The target was a putative phage-associated repressor from Mammaliicoccus.

Target sequence: MVSENKLSEQISLLRTKNGWTQQKLADELQVSKQSISYWETGRKAPKMKKIEEMAKLFNVSVSYILDGKSNSTYNSTAETIAAHLDGELTEDELQKVLEYVDFIKHQSK

Starting antibody Fv, numbered sequentially along each chain: VH: QVQLKQSGPGLVQPSQSLSITCTVSGFSLTNYDVHWVRQSPGKGLEWLGLIDSEGDAEYSPAFISRLSISEDNSKSQVFFKMNSLQADDTAIYFCARLDVIDNSLGMAYWGQGTSVTVSS VL: DIVMTQSQKFMSTTVGDRVSITCKASQNVGNDVAWYQQKPGQSPKLLIYSASSRYTGVPDRFTGSGSGTDFTLTISNMQSEDLADYFCQQLKKYPNYTFGGGTKLEIK

This is the structural model for those sequences.
Amino acid sequence: MVSENKLSEQISLLRTKNGWTQQKLADELQVSKQSISYWETGRKAPKMKKIEEMAKLFNVSVSYILDGKSNSTYNSTAETIAAHLDGELTEDELQKVLEYVDFIKHQSK
Amino acid sequence: QVQLKQSGPGLVQPSQSLSITCTVSGFSLTNYDVHWVRQSPGKGLEWLGLIDSEGDAEYSPAFISRLSISEDNSKSQVFFKMNSLQADDTAIYFCARLDVIDNSLGMAYWGQGTSVTVSS
Amino acid sequence: DIVMTQSQKFMSTTVGDRVSITCKASQNVGNDVAWYQQKPGQSPKLLIYSASSRYTGVPDRFTGSGSGTDFTLTISNMQSEDLADYFCQQLKKYPNYTFGGGTKLEIK
């Protein structure tokens, strides 16, 4: 589950690790200090465009800002499986891969 | 000096539209959210909606079907329009600035209010 | 939506008294509560933010307390100019920052 606290925690962490005030981050993103306070207290989420700007600004992935981890097994597993399927698959083969992915996910519960 | 001045009609006929302009001075609409709140004898203070510092509006679910909030930053104006007024919409309507104070929130600056009566 | 309940709609008091106005939130709002004073014909005025911090220019006799779901505004040594309506507001859940129903202080 994506926690509302994760996004707000990551924004605050990245800002403070850079030694920046809330006003400094606001200036860099061309938003109000009020917006930064909203994001860091979890009162309001930034728009995806601003998350992308922060990723570039802090030199991190969007995933790192969103959930604090770049190793989400579900998303990473899907990307790894897609990479291994670099060749074309028949529709039947794709269905079997999807069934196997579902089996693994269900088993880990 | 921070100020919010409201204009608009005081008497509205049933099913007509209400339009109020909140003209701000002493601050930029790009730096603060402006909220709309009304006050009636039966329901007290009732939050209606806002326009944020990025120009996006949010509405109370009770009013979303008939309320529109917009702004013109070059004129320092916020526009409030509510359609299909009925008698129970008789109230004093306020615009207010939301302030961040020590990383907390409060509505420190209010317009003077627009008294609206919906006659039968 | 978070419902803010002020169970006392009217409270009778006298100059010099200590008065406590209560407000209960329907869910945990932490310290994200403000208190407002409103006199007839005037706009609300911010008294307390963050549950207990006095806004600029607010006299020391106004004290906010509480956290979570139960909040109190206390006026010590009541003055005649303190006769007004008092409202709590939660500012925890954006965007719908709901208000309590209000408590009117009246002279006995």
């Amino acid at each position: 589950m994506v926690s509302e606290n994760k996004l707000s925690e990551q924004i605050s962490l990245l800002r403070t690790k850079n030694g920046w005030t809330q006003q400094k981050l606001a200036d860099e993103l061309q938003v109000s200090k009020q917006s930064i306070s909203y994001w860091e207290t979890g009162r309001k989420a930034p728009k995806m465009k601003k998350i992308e700007e922060m990723a570039k600004l802090f030199n991190v992935s969007v995933s790192y800002i969103l959930d604090g981890k770049s190793n989400s097994t579900y998303n990473s597993t899907a990307e790894t499986i897609a990479a291994h399927l670099d060749g074309e698959l028949t529709e039947d083969e794709l269905q079997k891969v999807l069934e196997y992915v579902d089996f693994i996910k269900h088993q880990s519960k | 000096q921070v100020q919010l001045k409201q204009s608009g009609p005081g008497l509205v006929q049933p099913s007509q539209s209400l339009s109020i302009t909140c003209t701000v001075s002493g601050f930029s609409l790009t730096n603060y959210d402006v909220h709309w709140v009304r006050q009636s004898p039966g329901k007290g203070l009732e939050w209606l909606g806002l326009i944020d510092s990025e120009g996006d509006a949010e509405y109370s679910p009770a009013f979303i079907s008939r309320l529109s909030i917009s702004e013109d930053n070059s004129k320092s104006q916020v526009f409030f329009k509510m359609n299909s007024l009925q008698a129970d919409d008789t109230a004093i309507y306020f615009c207010a600035r939301l302030d961040v104070i020590d990383n907390s929130l409060g509505m420190a600056y209010w317009g003077q209010g627009t008294s609206v009566t919906v006659s039968s | 939506d978070i419902v803010m309940t002020q169970s006392q709609k009217f409270m009778s008091t006298t100059v010099g008294d200590r008065v406590s106005i209560t407000c209960k939130a329907s869910q945990n709002v932490g310290n994200d509560v403000a208190w407002y004073q409103q006199k007839p014909g005037q706009s609300p005025k911010l008294l307390i933010y963050s549950a207990s911090s006095r806004y600029t220019g607010v006299p020391d006799r106004f004290t906010g307390s509480g956290s979570g779901t139960d909040f109190t505004l206390t006026i010590s040594n009541m003055q005649s100019e303190d006769l007004a309506d008092y409202f709590c507001q939660q500012l925890k859940k954006y965007p719908n920052y709901t208000f309590g129903g209000g408590t009117k202080l009246e002279i006995k």

All structures and binding outcomes here were computed, and none came from an assay.

The first mutant combined VH N31P and VH L105F, and here predicted binding fell sharply. VH Leu105, in CDR-H3, had rested against target Tyr38 and Arg43, while VH Asn31 only grazed target Ser32 and Gln34. The mutant could not be placed reliably on the target. A phenyl ring may have been too bulky, or proline may have distorted CDR-H1.

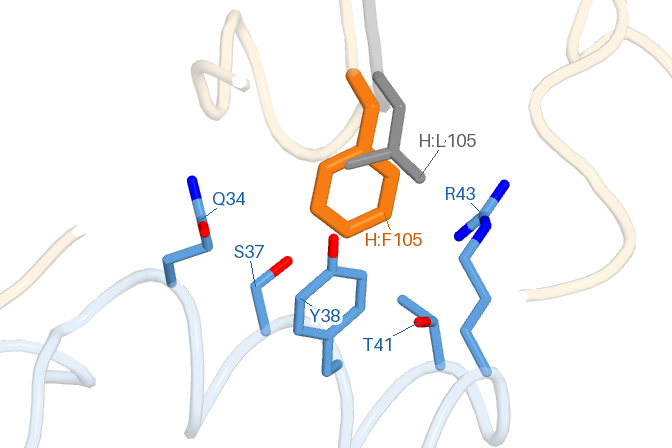
VH L105F near target Tyr38, Thr41 and Arg43, with the old side chain gray, the new one orange and target residues blue. Each close-up shows one of several predicted models, with close polar atoms joined by dashes; the text follows the consensus of the predictions, so the two can differ.

As a variant of the starting design, VH D99F with VL Y94E was predicted to be a far weaker binder. VL Tyr94 had lain against target Lys44, and VH Asp99 had scarcely reached target Gln34. Glutamate beside a lysine looked reasonable on charge alone, but no dependable complex emerged. Losing the aromatic surface was one possible cause, and disturbing CDR-H3 another.

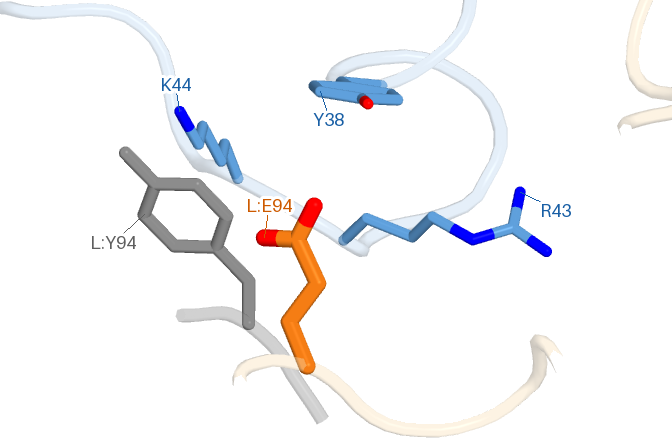
VL Y94E with target Tyr38, Arg43 and Lys44.

With VH D33V and VH L105A, the modelled binder held the target far less firmly. Both original residues had touched target Tyr38, and VH Asp33 also made a hydrogen bond to it and a backbone hydrogen bond with target Gln34. The new binding mode was uncertain, but removing a carboxylate and trimming a leucine plausibly left that tyrosine poorly supported.

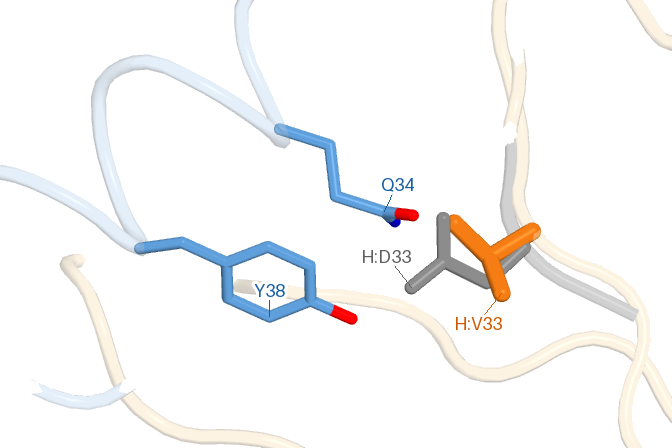
VH D33V, laid onto the earlier design's pose, with target Gln34 and Tyr38.

Next came VL Y55A, which raised predicted binding, and this mutant became the current lead. Neither the tyrosine nor the alanine at this CDR-L2 position kept any consistent contact with the target, so direct contacts did not explain the gain. Removing the ring may have let neighbouring loops settle differently.

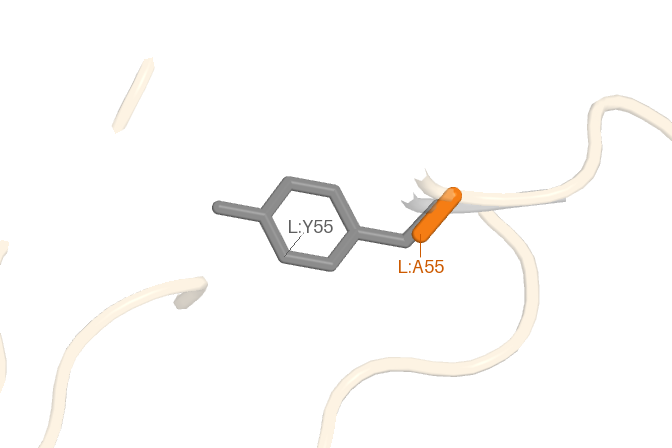
VL Y55A, with no target residue near enough to be drawn.

As a variant of the current lead, VL D32E was computed to be about equally effective, and it was not kept. Glutamate preserved the salt bridge from CDR-L1 to target Arg43, although the backbone hydrogen bond between VL Leu91 and that arginine disappeared. The site apparently tolerated either length of acidic side chain.

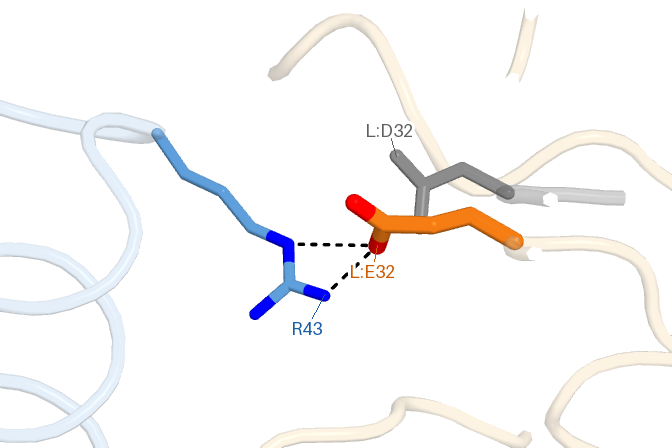
VL D32E beside target Arg43.

With VH D33Y and VH D99H, the binder was expected to grip the target much less firmly. The small acid that had hydrogen-bonded to target Tyr38 became a large ring, and VH Asp99, at the fringe of target Gln34, lost its negative charge. There was no trustworthy structure to inspect. Crowding at VH 33 seemed plausible, though either mutation could have been responsible.

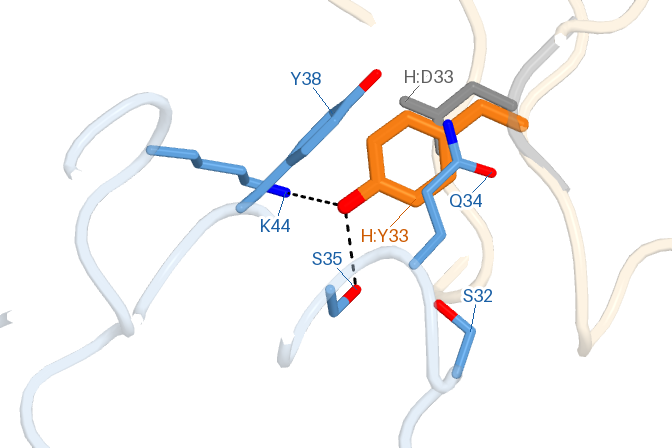
VH D33Y among target Ser32, Gln34, Ser35, Tyr38 and Lys44.

Together, VH N103T and VL Y94D greatly lowered predicted binding. Threonine kept the contact with target Thr41 and the backbone hydrogen bond with target Arg43, but lost the bonds that VH Asn103 made to target Gln22 and Ser37 in the current lead. VL Tyr94 had touched target Tyr38, Arg43 and Lys44 there, whereas aspartate found no lasting partner. VH Leu98 and Leu105 also came away from target Tyr38, suggesting that the damage spread beyond the mutated sites.

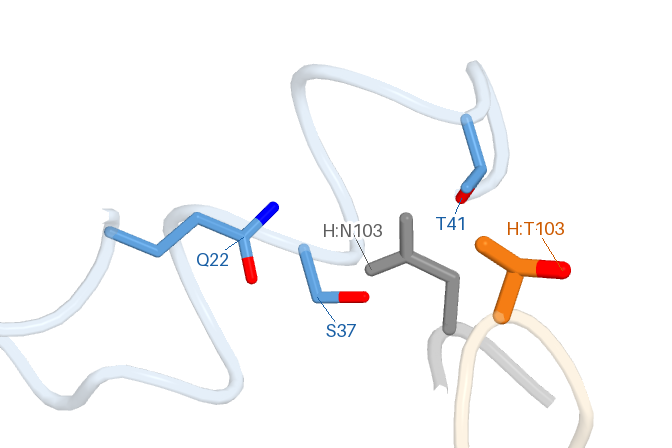
VH N103T with target Gln22, Ser37 and Thr41.

The mutant carrying VH D33N and VL Y94F was a far weaker predicted binder than the current lead. Both changes were conservative in shape: an amide replaced the carboxylate facing target Tyr38, and the ring beside target Lys44 lost only its hydroxyl. Even so, the complex could not be modelled with confidence. The charge, the hydroxyl or both evidently supplied something that shape alone did not.

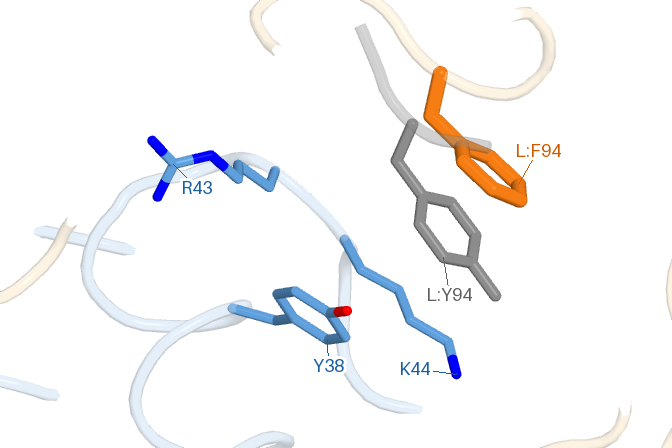
VL Y94F, superimposed on the earlier design's pose, with target Tyr38, Arg43 and Lys44.

With VH L98T and VH V100T, the computed hold on the target was far looser. In CDR-H3, VH Leu98 had leaned on target Tyr38 and shared a backbone hydrogen bond with target Gln34, which VH Val100 also touched. No convincing arrangement was found for the mutant. One possibility was that a short, polar, beta-branched residue at VH 98 supported the loop poorly.

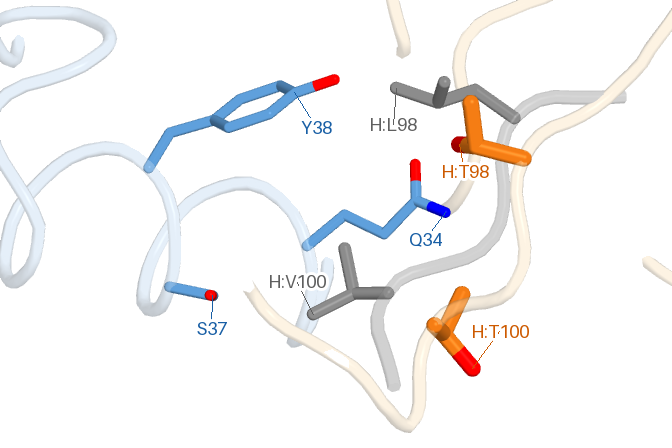
VH L98T and V100T, laid onto the earlier design's pose, with target Gln34, Ser37 and Tyr38.

On its own, VH N103S lowered predicted binding. The backbone hydrogen bond with target Arg43 survived, but the bonds to target Gln22 and Ser37 and the contact with target Thr41 did not. VL Tyr94 also slipped off target Arg43. Serine was probably too short, and its hydroxyl no substitute for an amide that could bridge several polar partners.

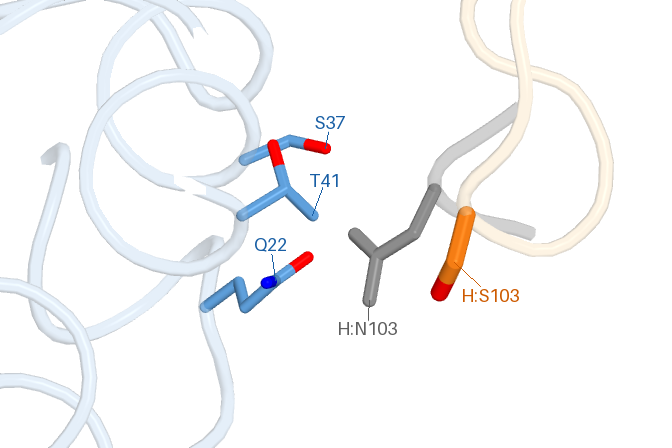
VH N103S facing target Gln22, Ser37 and Thr41.

Set against the current lead, VH D52E was modelled as a weaker binder. Its CDR-H2 salt bridge to target Lys44 persisted, and VH Glu54 even gained a hydrogen bond to target Ser35, but VH Asp33 no longer sat snugly against target Tyr38. The extra methylene may have preserved the ion pair at the cost of the neighbouring fit.

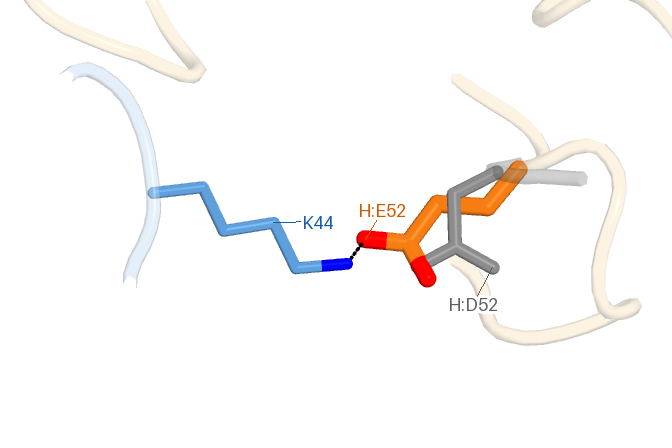
VH D52E beside target Lys44.

With VH S53Y, the binder was predicted to hold the target far less tightly. The serine had hydrogen-bonded to target Ser32 and Ser35. Tyrosine instead lay across those residues and target Val31, and VH Asp33 picked up packing against target Gln34. The added surface seemingly could not repay the loss of close hydrogen bonds in a spot suited to a small polar residue.

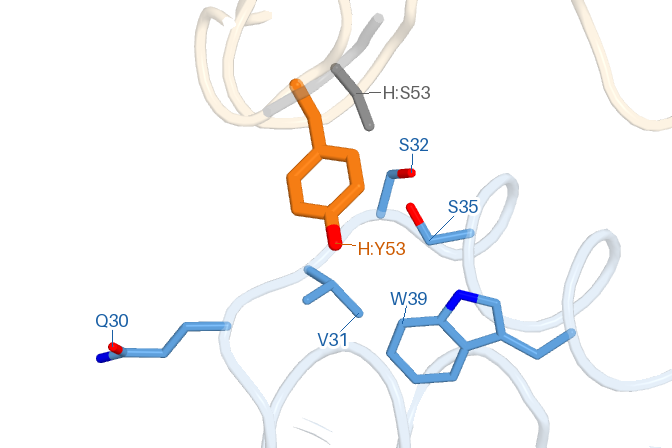
VH S53Y near target Val31, Ser32, Ser35 and Trp39.

Combining VH Y32L with VL D32I cut predicted binding steeply. VH Tyr32 had rested on target Gln34, which leucine hardly reached. In VL, isoleucine could not replace the salt bridge and merely brushed target Arg43. VH Asn103 also lost its contacts with target Gln22, Ser37 and Thr41. The missing charge was a likely contributor, but its effect could not be separated from that of the missing ring.

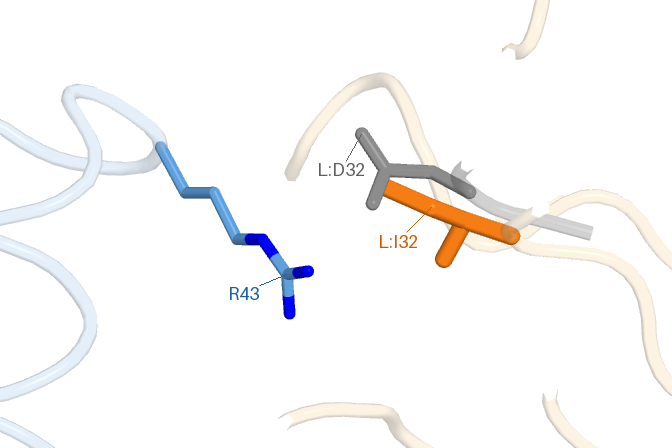
VL D32I beside target Arg43.

As a variant of the current lead, VH L98M with VH V100T was a stronger predicted binder, and both mutations were carried forward alongside VL Y55A. Methionine kept the backbone hydrogen bond with target Gln34 but gave up leucine's contact with target Tyr38. Threonine, close to valine in shape, turned a packing contact with target Gln34 into a hydrogen bond. That bond may have helped, although neither mutation was tested alone. Since VH V100T had also accompanied VH L98T, the gulf between those mutants came down to methionine versus threonine at VH 98.

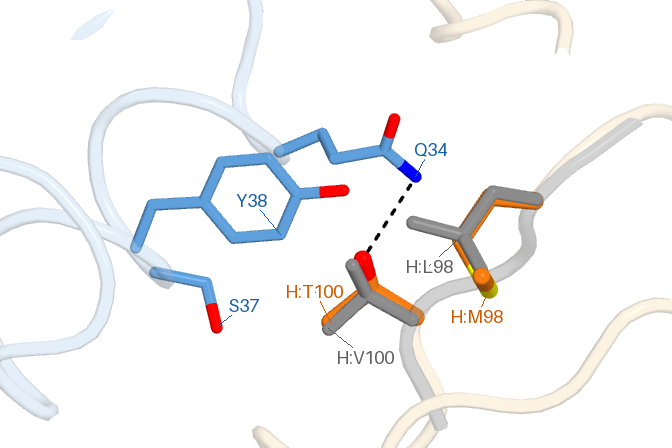
VH L98M and V100T with target Gln34, Ser37 and Tyr38.

With VH N31G and VH L105V, the modelled binder held the target more firmly and became the current lead. Glycine, like asparagine, only skimmed target Ser32 and Gln34. Valine retained leucine's contacts with target Tyr38 and Arg43, while VL Tyr94 lost touch with that tyrosine. These contacts offered no clear reason for the gain. More backbone freedom in CDR-H1 or a more compact fit in CDR-H3 might have contributed.

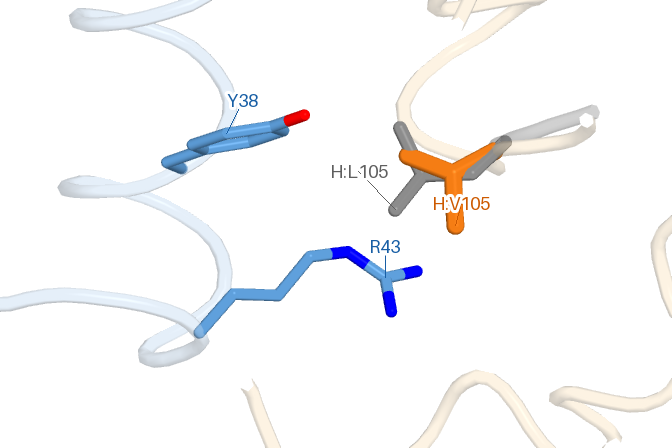
VH L105V with target Tyr38 and Arg43.

On that background, VH E54L lowered predicted binding and was not retained. VH Glu54 had formed a salt bridge with target Lys47 in the starting design, but by now sat only loosely near target Val31, Ser35, Trp39, Lys44 and Lys47. Leucine made no persistent contact at all. The acid probably still offered longer-range attraction to the lysines.

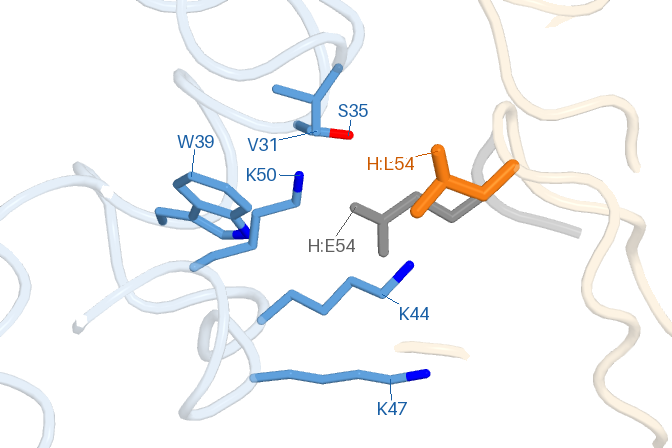
VH E54L near target Trp39, Lys44, Lys47 and Lys50.

The best design overall carried VH N31G, L98M, V100T and L105V together with VL Y55A. It was predicted to bind far better than the starting design, with a confidently modelled interface.

Final sequence: VH: QVQLKQSGPGLVQPSQSLSITCTVSGFSLTGYDVHWVRQSPGKGLEWLGLIDSEGDAEYSPAFISRLSISEDNSKSQVFFKMNSLQADDTAIYFCARMDTIDNSVGMAYWGQGTSVTVSS VL: DIVMTQSQKFMSTTVGDRVSITCKASQNVGNDVAWYQQKPGQSPKLLIYSASSRATGVPDRFTGSGSGTDFTLTISNMQSEDLADYFCQQLKKYPNYTFGGGTKLEIK

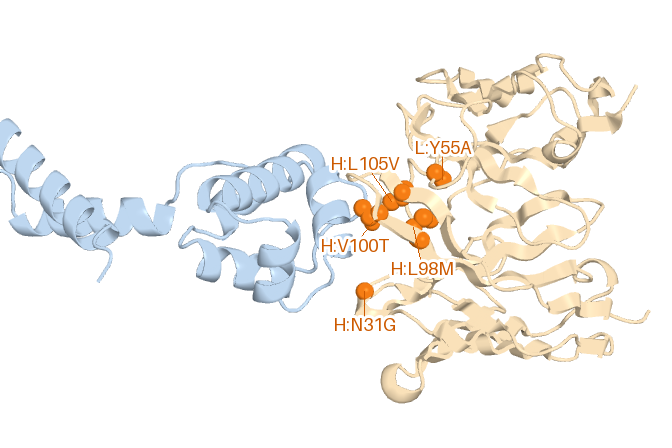
The whole final complex, with the target pale blue, the binder pale orange and side chains that differ from the start as orange spheres.

The predictions favored acidic side chains opposite the target's basic loop residues: VL Asp32 for Arg43, VH Asp52 for Lys44 and VH Asp56 for Lys47, with VH Glu54 nearby. Glutamate served about as well at VL 32, but VH 52 preferred aspartate. Along the target's polar surface they favored compact hydrogen-bonding residues, with VH Asp33 meeting target Tyr38, VH Ser53 meeting target Ser32 and Ser35, VH Thr100 meeting target Gln34, and VH Asn103 reaching target Gln22 and Ser37. Backbone hydrogen bonds joined VH Met98 to target Gln34, and VH Asn103 and VL Leu91 to target Arg43.

For packing, the preferred models had a medium-sized aliphatic residue at VH 105 against target Tyr38 and Arg43, and tyrosine at VL 94 against target Lys44. The predictions argued against a bulky ring at VH 53, leucine at VH 54, threonine at VH 98 and a shorter side chain at VH 103. Less certainly, because those mutations came in pairs, they also argued against replacing VH Tyr32, VH Asp33, VH Asp99 or VL Tyr94, or removing the charge at VL 32.